Designing a nanobody against a Duganella killer protein

The target is a plasmid maintenance system killer protein from Duganella, or possibly one domain of it. The site is a mostly helical surface with adjoining loops, where nonpolar side chains lie among charged and polar ones.

Target sequence: MSFQAKEIRHKGLQRFWNSAGKDTSGISASKAKVTRAILVHLHTARSLDDLRGGLGVSKNFKQLSGHACRYSIEVNANWRITFDCADPHSGELTNIDLEDLHRRGGAKRH

Starting nanobody: DVQLQESGGGLVQAGGSLRLSCAASGSVSSFLVMGWWRQAPGKEREFVARIFDDGDTFLADSVKGRFTISIDSAENTLALQMNRLKPEDTAVYYCFAFSSSSYWGQGTQVTVSS

This is the structural model for those sequences.
């Protein structure tokens, strides 16, 4: 699995990734370590099954209801990193976002 | 282009220890993250440990308390200290590094006999 930085739709998350985890201005600084670990795991995992296991961050990995190819990984109780994966075995991830899943739908935050 | 080469694998009895090393052709400080993954026969490759450029570490639940990941900047190497080894730890261990691209080593075999 991999992704290009331009596929990160959340601007604060994109800055965070492009700065190698140094610029936390657009995300929760208290969750920077977990956010960084999740993004690296998304970039290095071999498959969707691999994404579910072995991170040490042990967050809920879920397919989003009503979406054929969209998934989430928990950052904290309210916030998820979400992404599209059309090919579960080797595909490039797209539409990476940071979302508050208490809200219905994929409204962007920041 | 970055080259990664693992060493230190081998055969060890259950309860024993091994230390893996990964030499990098570029500076280890140039990576956002380095780490270790493993693959047992007939299984998918799984995450073992990673260390970020600020020293933060993450370990898989199955190895916490037994394995330690570190960077030796003077030797320009990544290390994995593996203690209290179990037969379930038997796998090929791969060194991993990431900055803007992903780099993988060729792997080193670890075999833990009962």

Residues are numbered sequentially along each chain, not by an antibody scheme. Every structure and outcome here is a model's prediction, and none has been tested by experiment. Each step mutates the template, the best design so far, and is compared with it.

1. True or false: L32P would cost the binder some of its binding to the target. True, binding is predicted to drop. The binder's Leu32, in CDR1, rests against the target's Ala20, and with proline there the model cannot place the nanobody reliably. Proline has less reach and restricts the backbone, and either could unsettle this loop. We keep Leu32.

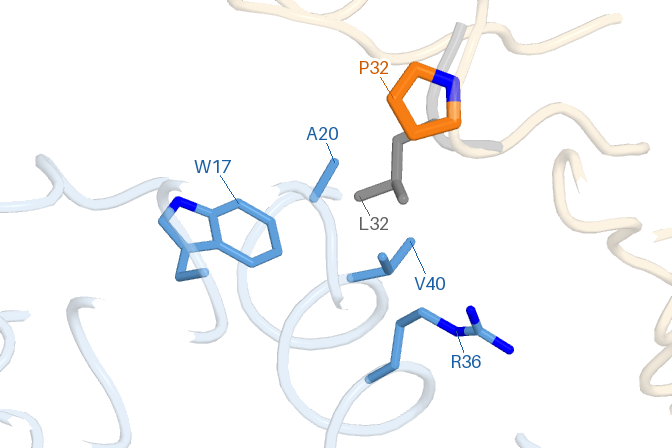
L32P laid onto the template's pose, with the old side chain gray, the new one orange and the target's Trp17, Ala20, Arg36 and Val40 blue. The close-ups each come from a single predicted structure, whose polar contacts are dashed; a bond that most other predictions lack is treated as absent in the text.

2. Is binding enhanced by L32D, F52W and L59I together? No, it is predicted to diminish. In the template, Leu32 meets the target's Ala20, Phe52 in CDR2 lies across the target's Arg36, Ala37 and Val40, and Leu59 only grazes the target's Gly56. The variant has no dependable pose, and we cannot divide the blame among its mutations. None is kept.

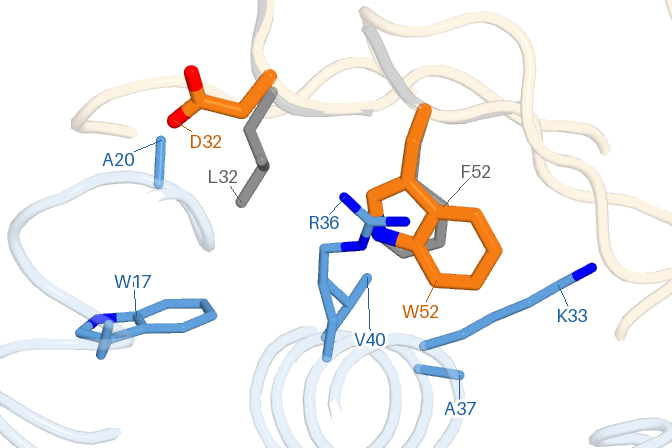
F52W and L32D laid onto the template's pose, near the target's Ala20, Arg36, Ala37 and Val40.

3. Does F52D make the association less stable? Yes, less stable in the prediction. We might imagine aspartate pairing with the target's Arg36, but no convincing complex emerges. The binder's Phe52 also covers the target's Ala37 and Val40, and a short, charged group is probably a poor cover for that nonpolar surface. The template stands.

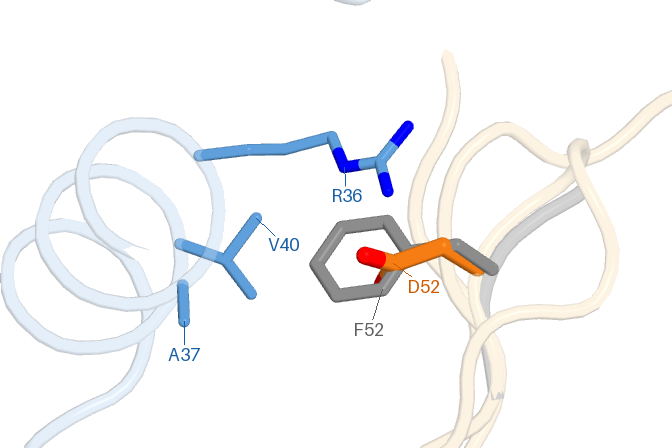
F52D laid onto the template's pose, beside the target's Arg36, Ala37 and Val40.

4. What is your best estimate: does F52L strengthen, weaken or preserve binding? It weakens it, by the model's estimate. Leucine keeps the position hydrophobic, yet the pose again becomes uncertain. This suggests that the patch around the target's Ala37 and Val40 needs something of phenylalanine's size or flat shape as well. Phe52 stays.

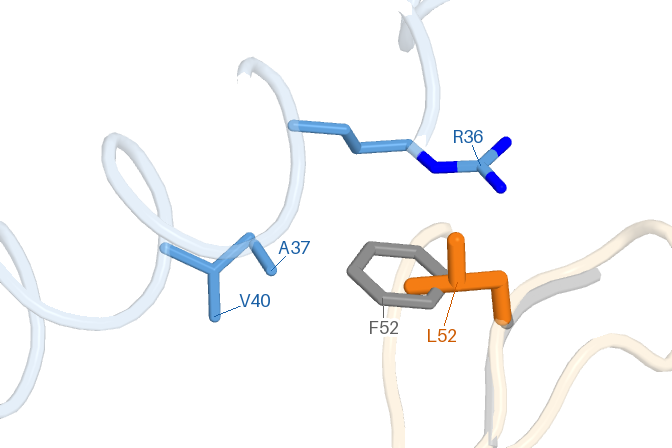
F52L laid onto the template's pose, facing the target's Arg36, Ala37 and Val40.

5. Will the target be bound less tightly after F52L, D54R and F98L? Yes, less tightly, the model predicts. Besides Phe52, the binder gives up Asp54, which forms a salt bridge with the target's Arg36, and Phe98 in CDR3, which sits against the target's Trp17 and His43. No reliable pose remains. F52L is already unfavorable alone, so we learn little about the other mutations, and all are dropped.

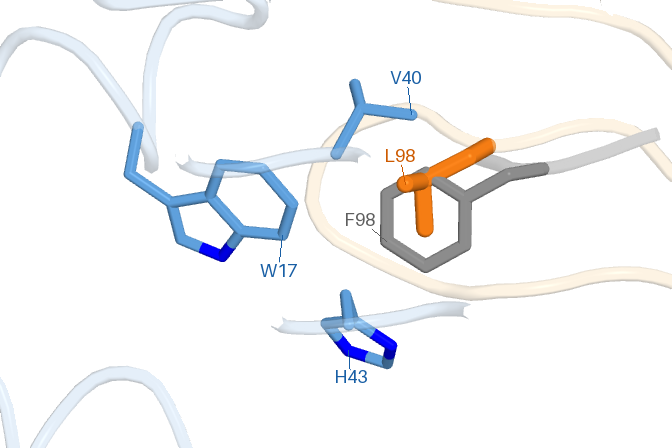
F98L with the target's Trp17, Val40 and His43.

6. Do L32F, D53H and F98S together cost us anything? Yes, predicted binding is lost in part. They alter the contact with the target's Ala20, remove the charge that pairs the binder's Asp53 with the target's Lys22, and take away the ring against the target's Trp17 and His43. Any of these could explain why the model settles on no clear arrangement. The template is unchanged.

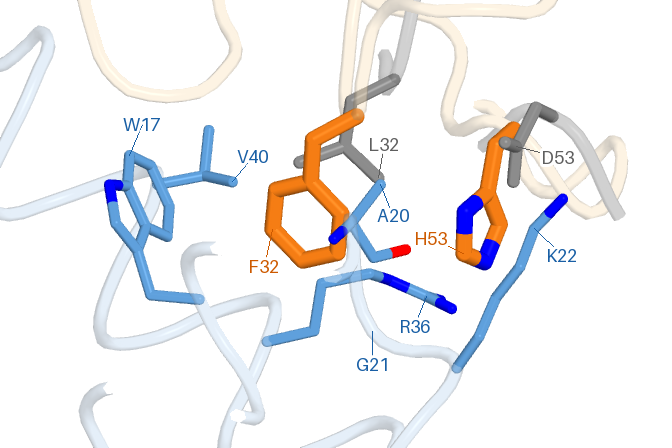
L32F and D53H near the target's Trp17, Ala20, Lys22 and Arg36.

7. True or false: F52T would cost the binder some of its binding. True, a loss is predicted. Threonine is small and partly polar, and the variant cannot be placed with confidence. Like aspartate and leucine, it probably fails to cover the target's Arg36, Ala37 and Val40 as the phenyl ring does. We retain Phe52.

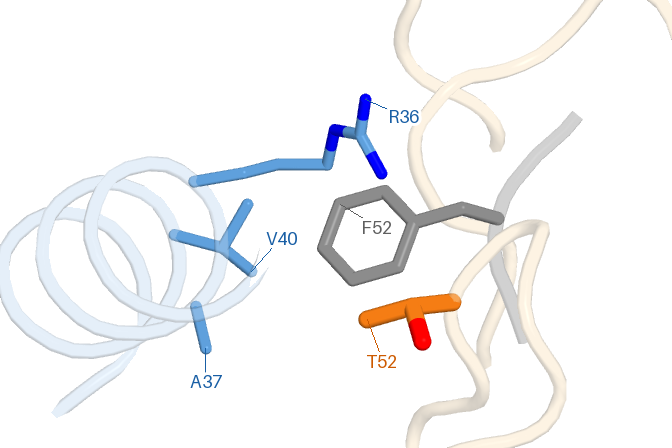
F52T beside the target's Arg36, Ala37 and Val40.

8. Is binding enhanced by R50L? Yes, enhanced in the model. The binder's Arg50, in CDR2, only brushes the target's Ala37, Val40, His41, Thr44 and Leu55, whereas leucine packs against Val40. Removing a charge with no partner from this largely nonpolar spot plausibly helps. Elsewhere, the binder's Phe96 takes over from its Val33 at the target's Val40, its Arg45 gains a hydrogen bond to the backbone of the target's Thr44, and its Phe58 leaves the target's Val57. R50L enters the template.

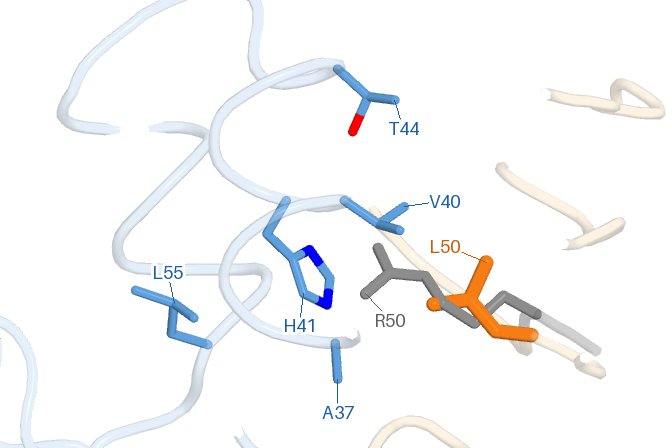
R50L among the target's Ala37, Val40, His41, Thr44 and Leu55.

9. Does S102L make the association less stable? No, it is predicted to become more stable. The binder's Ser102, in CDR3, hydrogen-bonds to the target's His43, while leucine instead leans on the target's Thr44. Threonine has a methyl group to offer, and covering it may be worth more than the hydrogen bond. Other contacts shift too: the binder's Val33 returns to the target's Val40 as Leu50 eases away, and the binder's Asp56 loses a salt bridge to the target's Arg36. We carry S102L forward.

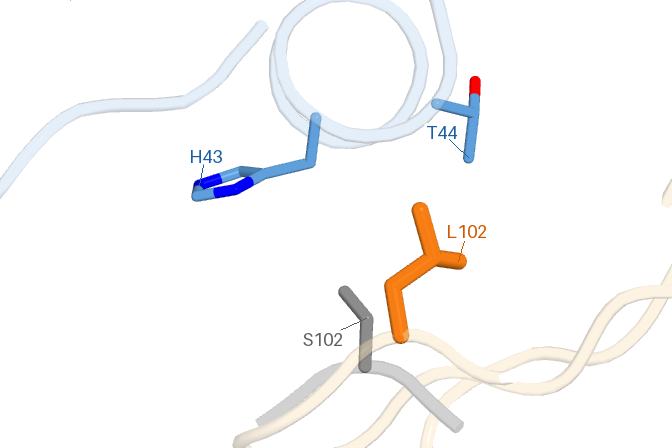
S102L with the target's His43 and Thr44.

10. Would you estimate that F58L strengthens, weakens or preserves binding? It weakens it, by this estimate. The binder's Phe58, in CDR2, spans the target's Lys33, Val34, Ala37 and Val57, but leucine reaches only Lys33. Farther off, the binder's framework residues Trp37 and Arg45 lose contacts. A broad side chain seems necessary to bridge this stretch, so Phe58 stays.

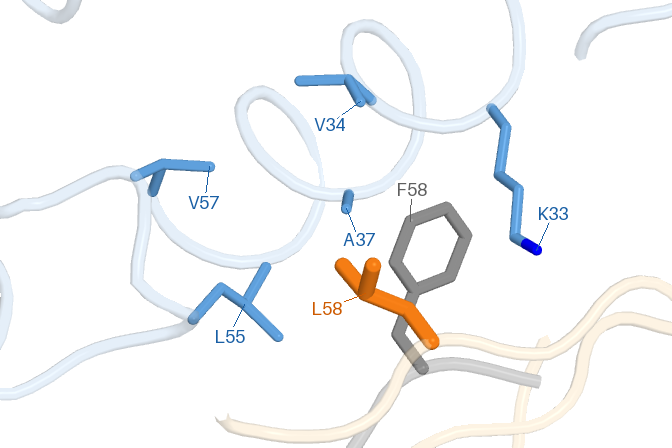
F58L facing the target's Lys33, Val34, Ala37 and Val57.

11. Will the target be bound less tightly after F52W alone? Yes, far less tightly in the prediction. Tryptophan still meets the target's Arg36 and Ala37 but misses Val40, and the binder's Phe58 slips off the target's Val57. The larger ring may not seat properly. Since smaller residues also fare badly, position 52 appears to need a close match in shape, and it remains phenylalanine.

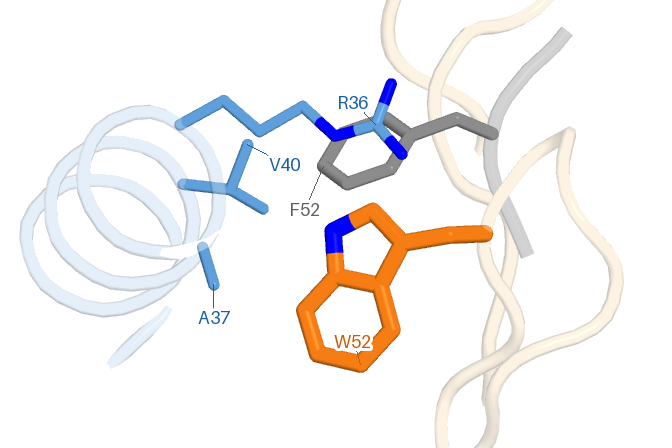
F52W against the target's Arg36, Ala37 and Val40.

12. Does L102V cost us anything? No, predicted binding holds about level. Valine packs against the target's Thr44 as leucine does, so a smaller aliphatic group apparently suffices. The binder's Phe52 loses touch with the target's Val40 here at no evident cost, a warning against explaining the previous step by that contact alone. With nothing gained, we keep Leu102.

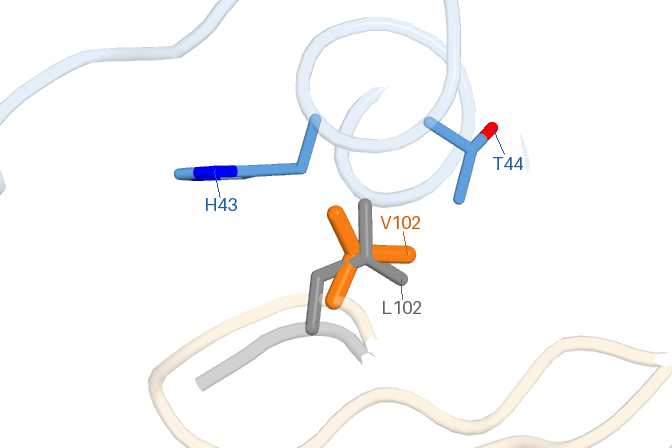
L102V beside the target's His43 and Thr44.

13. True or false: L59V would cost the binder some of its binding. False, predicted binding is retained. Leucine and valine at this CDR2 position both make only glancing contact with the target's Gly56, so there is probably little to win or lose. The template keeps Leu59.

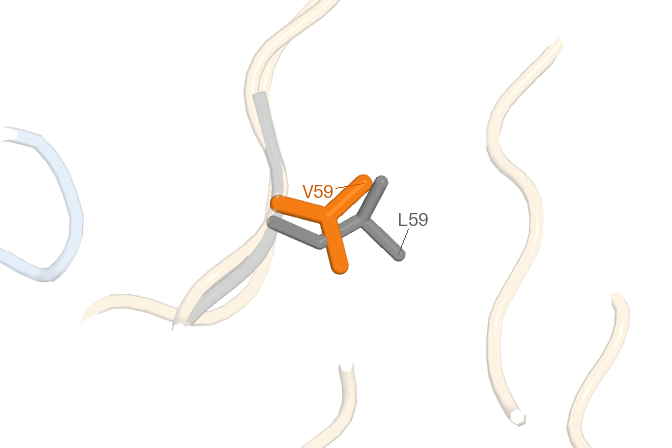
L59V, with no target residue near enough to be drawn.

14. Is binding enhanced by L32M? Yes, the model expects it to be. The binder's Leu32 now touches the target's Ala20 and Arg36, and methionine keeps Ala20 while trading Arg36 for Trp17. Its flexible, sulfur-containing chain suits an aromatic neighbor, which may explain the gain. The binder's Asp56 also recovers its salt bridge with the target's Arg36. L32M joins the template.

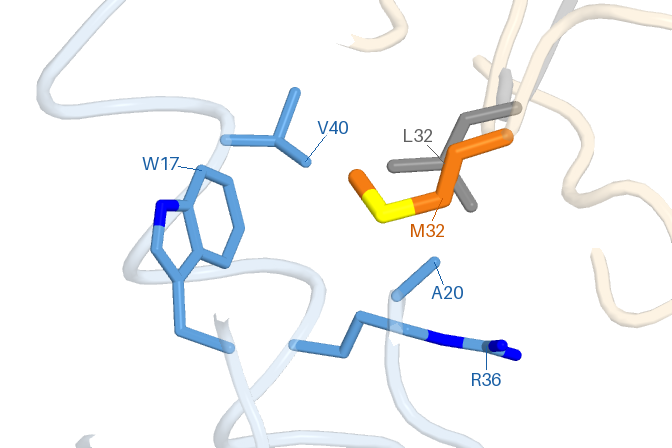
L32M with the target's Trp17, Ala20, Arg36 and Val40.

15. Does F58W make the association less stable? No, computed stability is about the same. Tryptophan keeps the ring's contacts with the target's Lys33, Ala37 and Val57 and adds Val34. Set beside the leucine result, this suggests that position 58 needs an aromatic surface but gains little from a bigger one. We stay with Phe58.

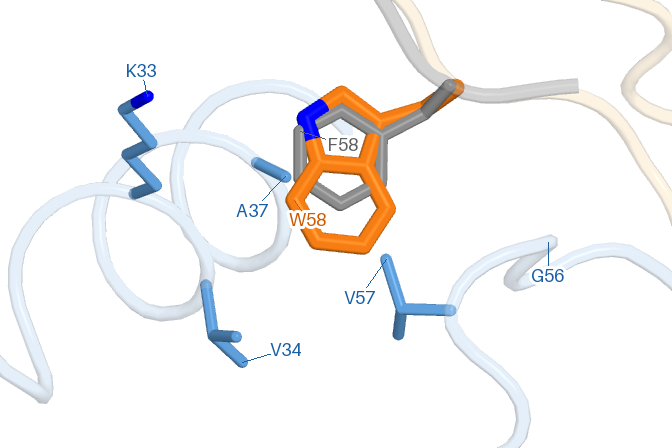
F58W across the target's Lys33, Val34, Ala37 and Val57.

16. What is your estimate for D54Y: stronger, weaker or preserved binding? Much weaker, by the model's estimate. The binder's Asp54, in CDR2, forms a salt bridge with the target's Arg36, and tyrosine substitutes a hydrogen bond and packing against the same residue. Those contacts do not explain so large a fall. The lost charge may contribute, or a bulky ring may sit badly in this loop. D54Y is set aside.

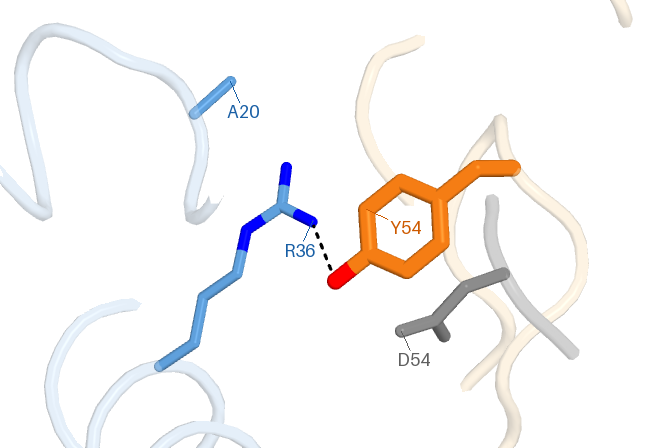
D54Y near the target's Ala20 and Arg36.

17. Will the target be bound less tightly after F52K, L59T and L102Q? Yes, far less tightly, according to the model. No trustworthy pose is found. Lysine would bring a positive charge near the target's Arg36, glutamine replaces the leucine on the target's Thr44, and the binder's Leu59 has no lasting contact to lose. Earlier steps make F52K a natural suspect, but this one cannot isolate it. We keep none of them.

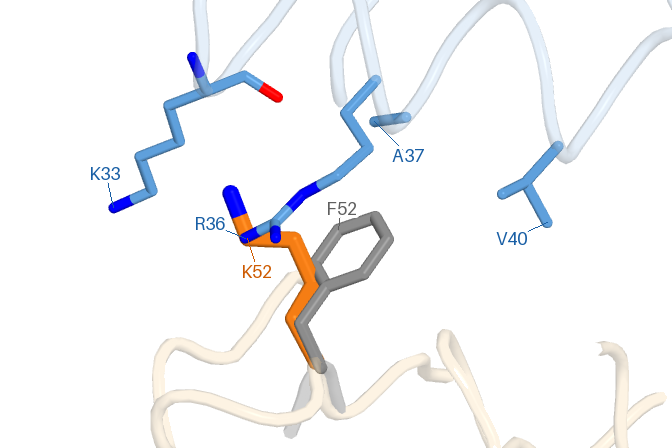
F52K laid onto the template's pose, near the target's Lys33, Arg36, Ala37 and Val40.

18. Does L102Y cost us anything? Yes, a great deal of predicted binding. Where leucine rests on the target's Thr44, tyrosine lies against His43, and the binder's framework Trp37 loses its hydrogen bond to that threonine. Leucine and valine both fit here, so the ring is probably too large to sit on Thr44 without disturbing its neighbors. Leu102 remains.

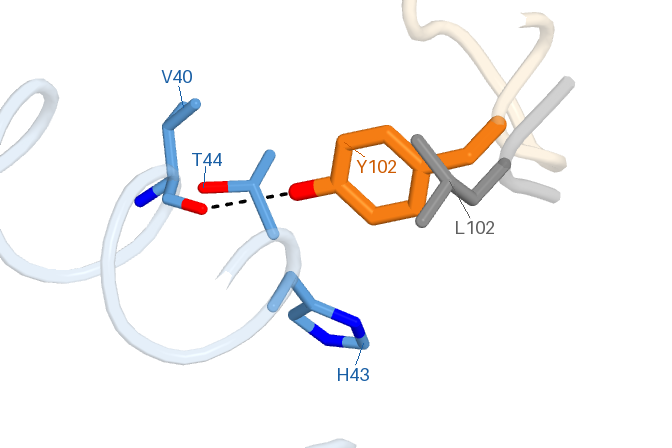
L102Y with the target's Val40, His43 and Thr44.

19. True or false: L50Y, D54P and T57K together would cost the binder some of its binding. False, it is predicted to gain. The binder's Leu50 by now only skims the target's Val40 and His41. Tyrosine packs against both and against Ala37, and hydrogen-bonds to His41 and Thr44. Pro54 gives up the salt bridge to the target's Arg36, and Lys57, like the threonine before it, hardly reaches the target's Lys33. Tyr50 is the likeliest source of the gain, though no variant tests it alone. The Asp54 salt bridge proves dispensable in this setting, so lost charge may not fully explain step 16. All three mutations are kept.

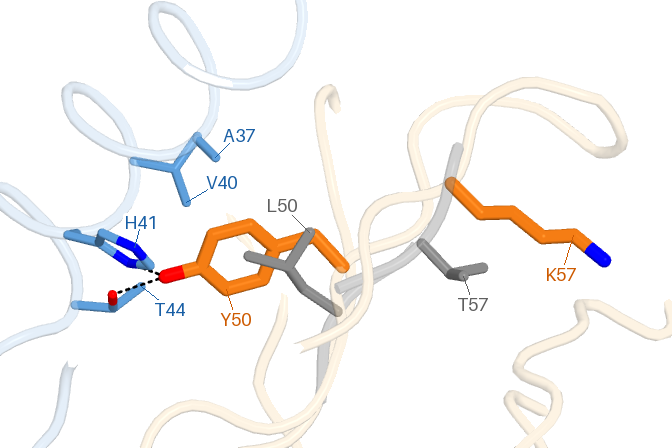
L50Y and T57K, shown with the target's Ala37, Val40, His41 and Thr44.

That variant is the best design overall. It differs from the start by L32M, R50Y, D54P, T57K and S102L, and is predicted to bind far better, with a confidently modelled interface.

Final nanobody: DVQLQESGGGLVQAGGSLRLSCAASGSVSSFMVMGWWRQAPGKEREFVAYIFDPGDKFLADSVKGRFTISIDSAENTLALQMNRLKPEDTAVYYCFAFSSSLYWGQGTQVTVSS

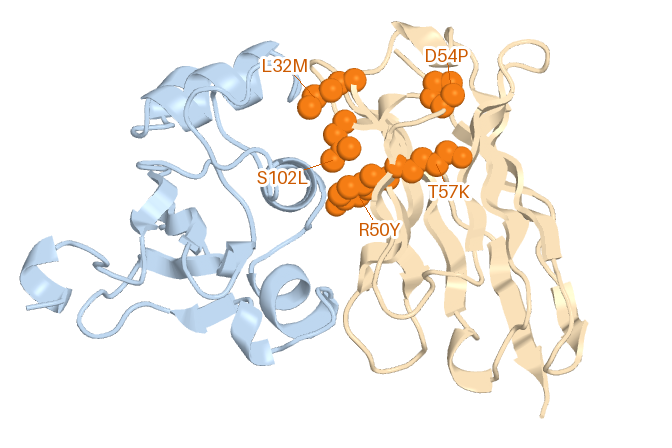
The whole final complex, with the target pale blue, the binder pale orange and the side chains that differ from the start as orange spheres.

So what does this target want from a binder? The predictions favor close, mostly nonpolar coverage of the target's helical face from Lys33 to Thr44. On the binder, that means phenylalanine at 52, against the target's Arg36 and Val40, and phenylalanine or tryptophan at 58, over its Lys33, Val34 and Ala37. Position 50 does better uncharged, and tyrosine there offers both packing and hydrogen bonds. Position 102 favors leucine or valine on the target's Thr44, and position 32 favors methionine, which reaches the target's Trp17.

The final model also uses the binder's Val33, Trp37, Phe47, Phe96, Phe98 and Trp104 for packing, and its Asp53 and Asp56 for salt bridges to the target's Lys22, Lys33 and Arg36, though none of these is tested alone. Position 59 seems to matter little. The predictions argue against proline at 32, arginine at 50, smaller or larger replacements for Phe52, leucine at 58, and tyrosine at 54 or 102.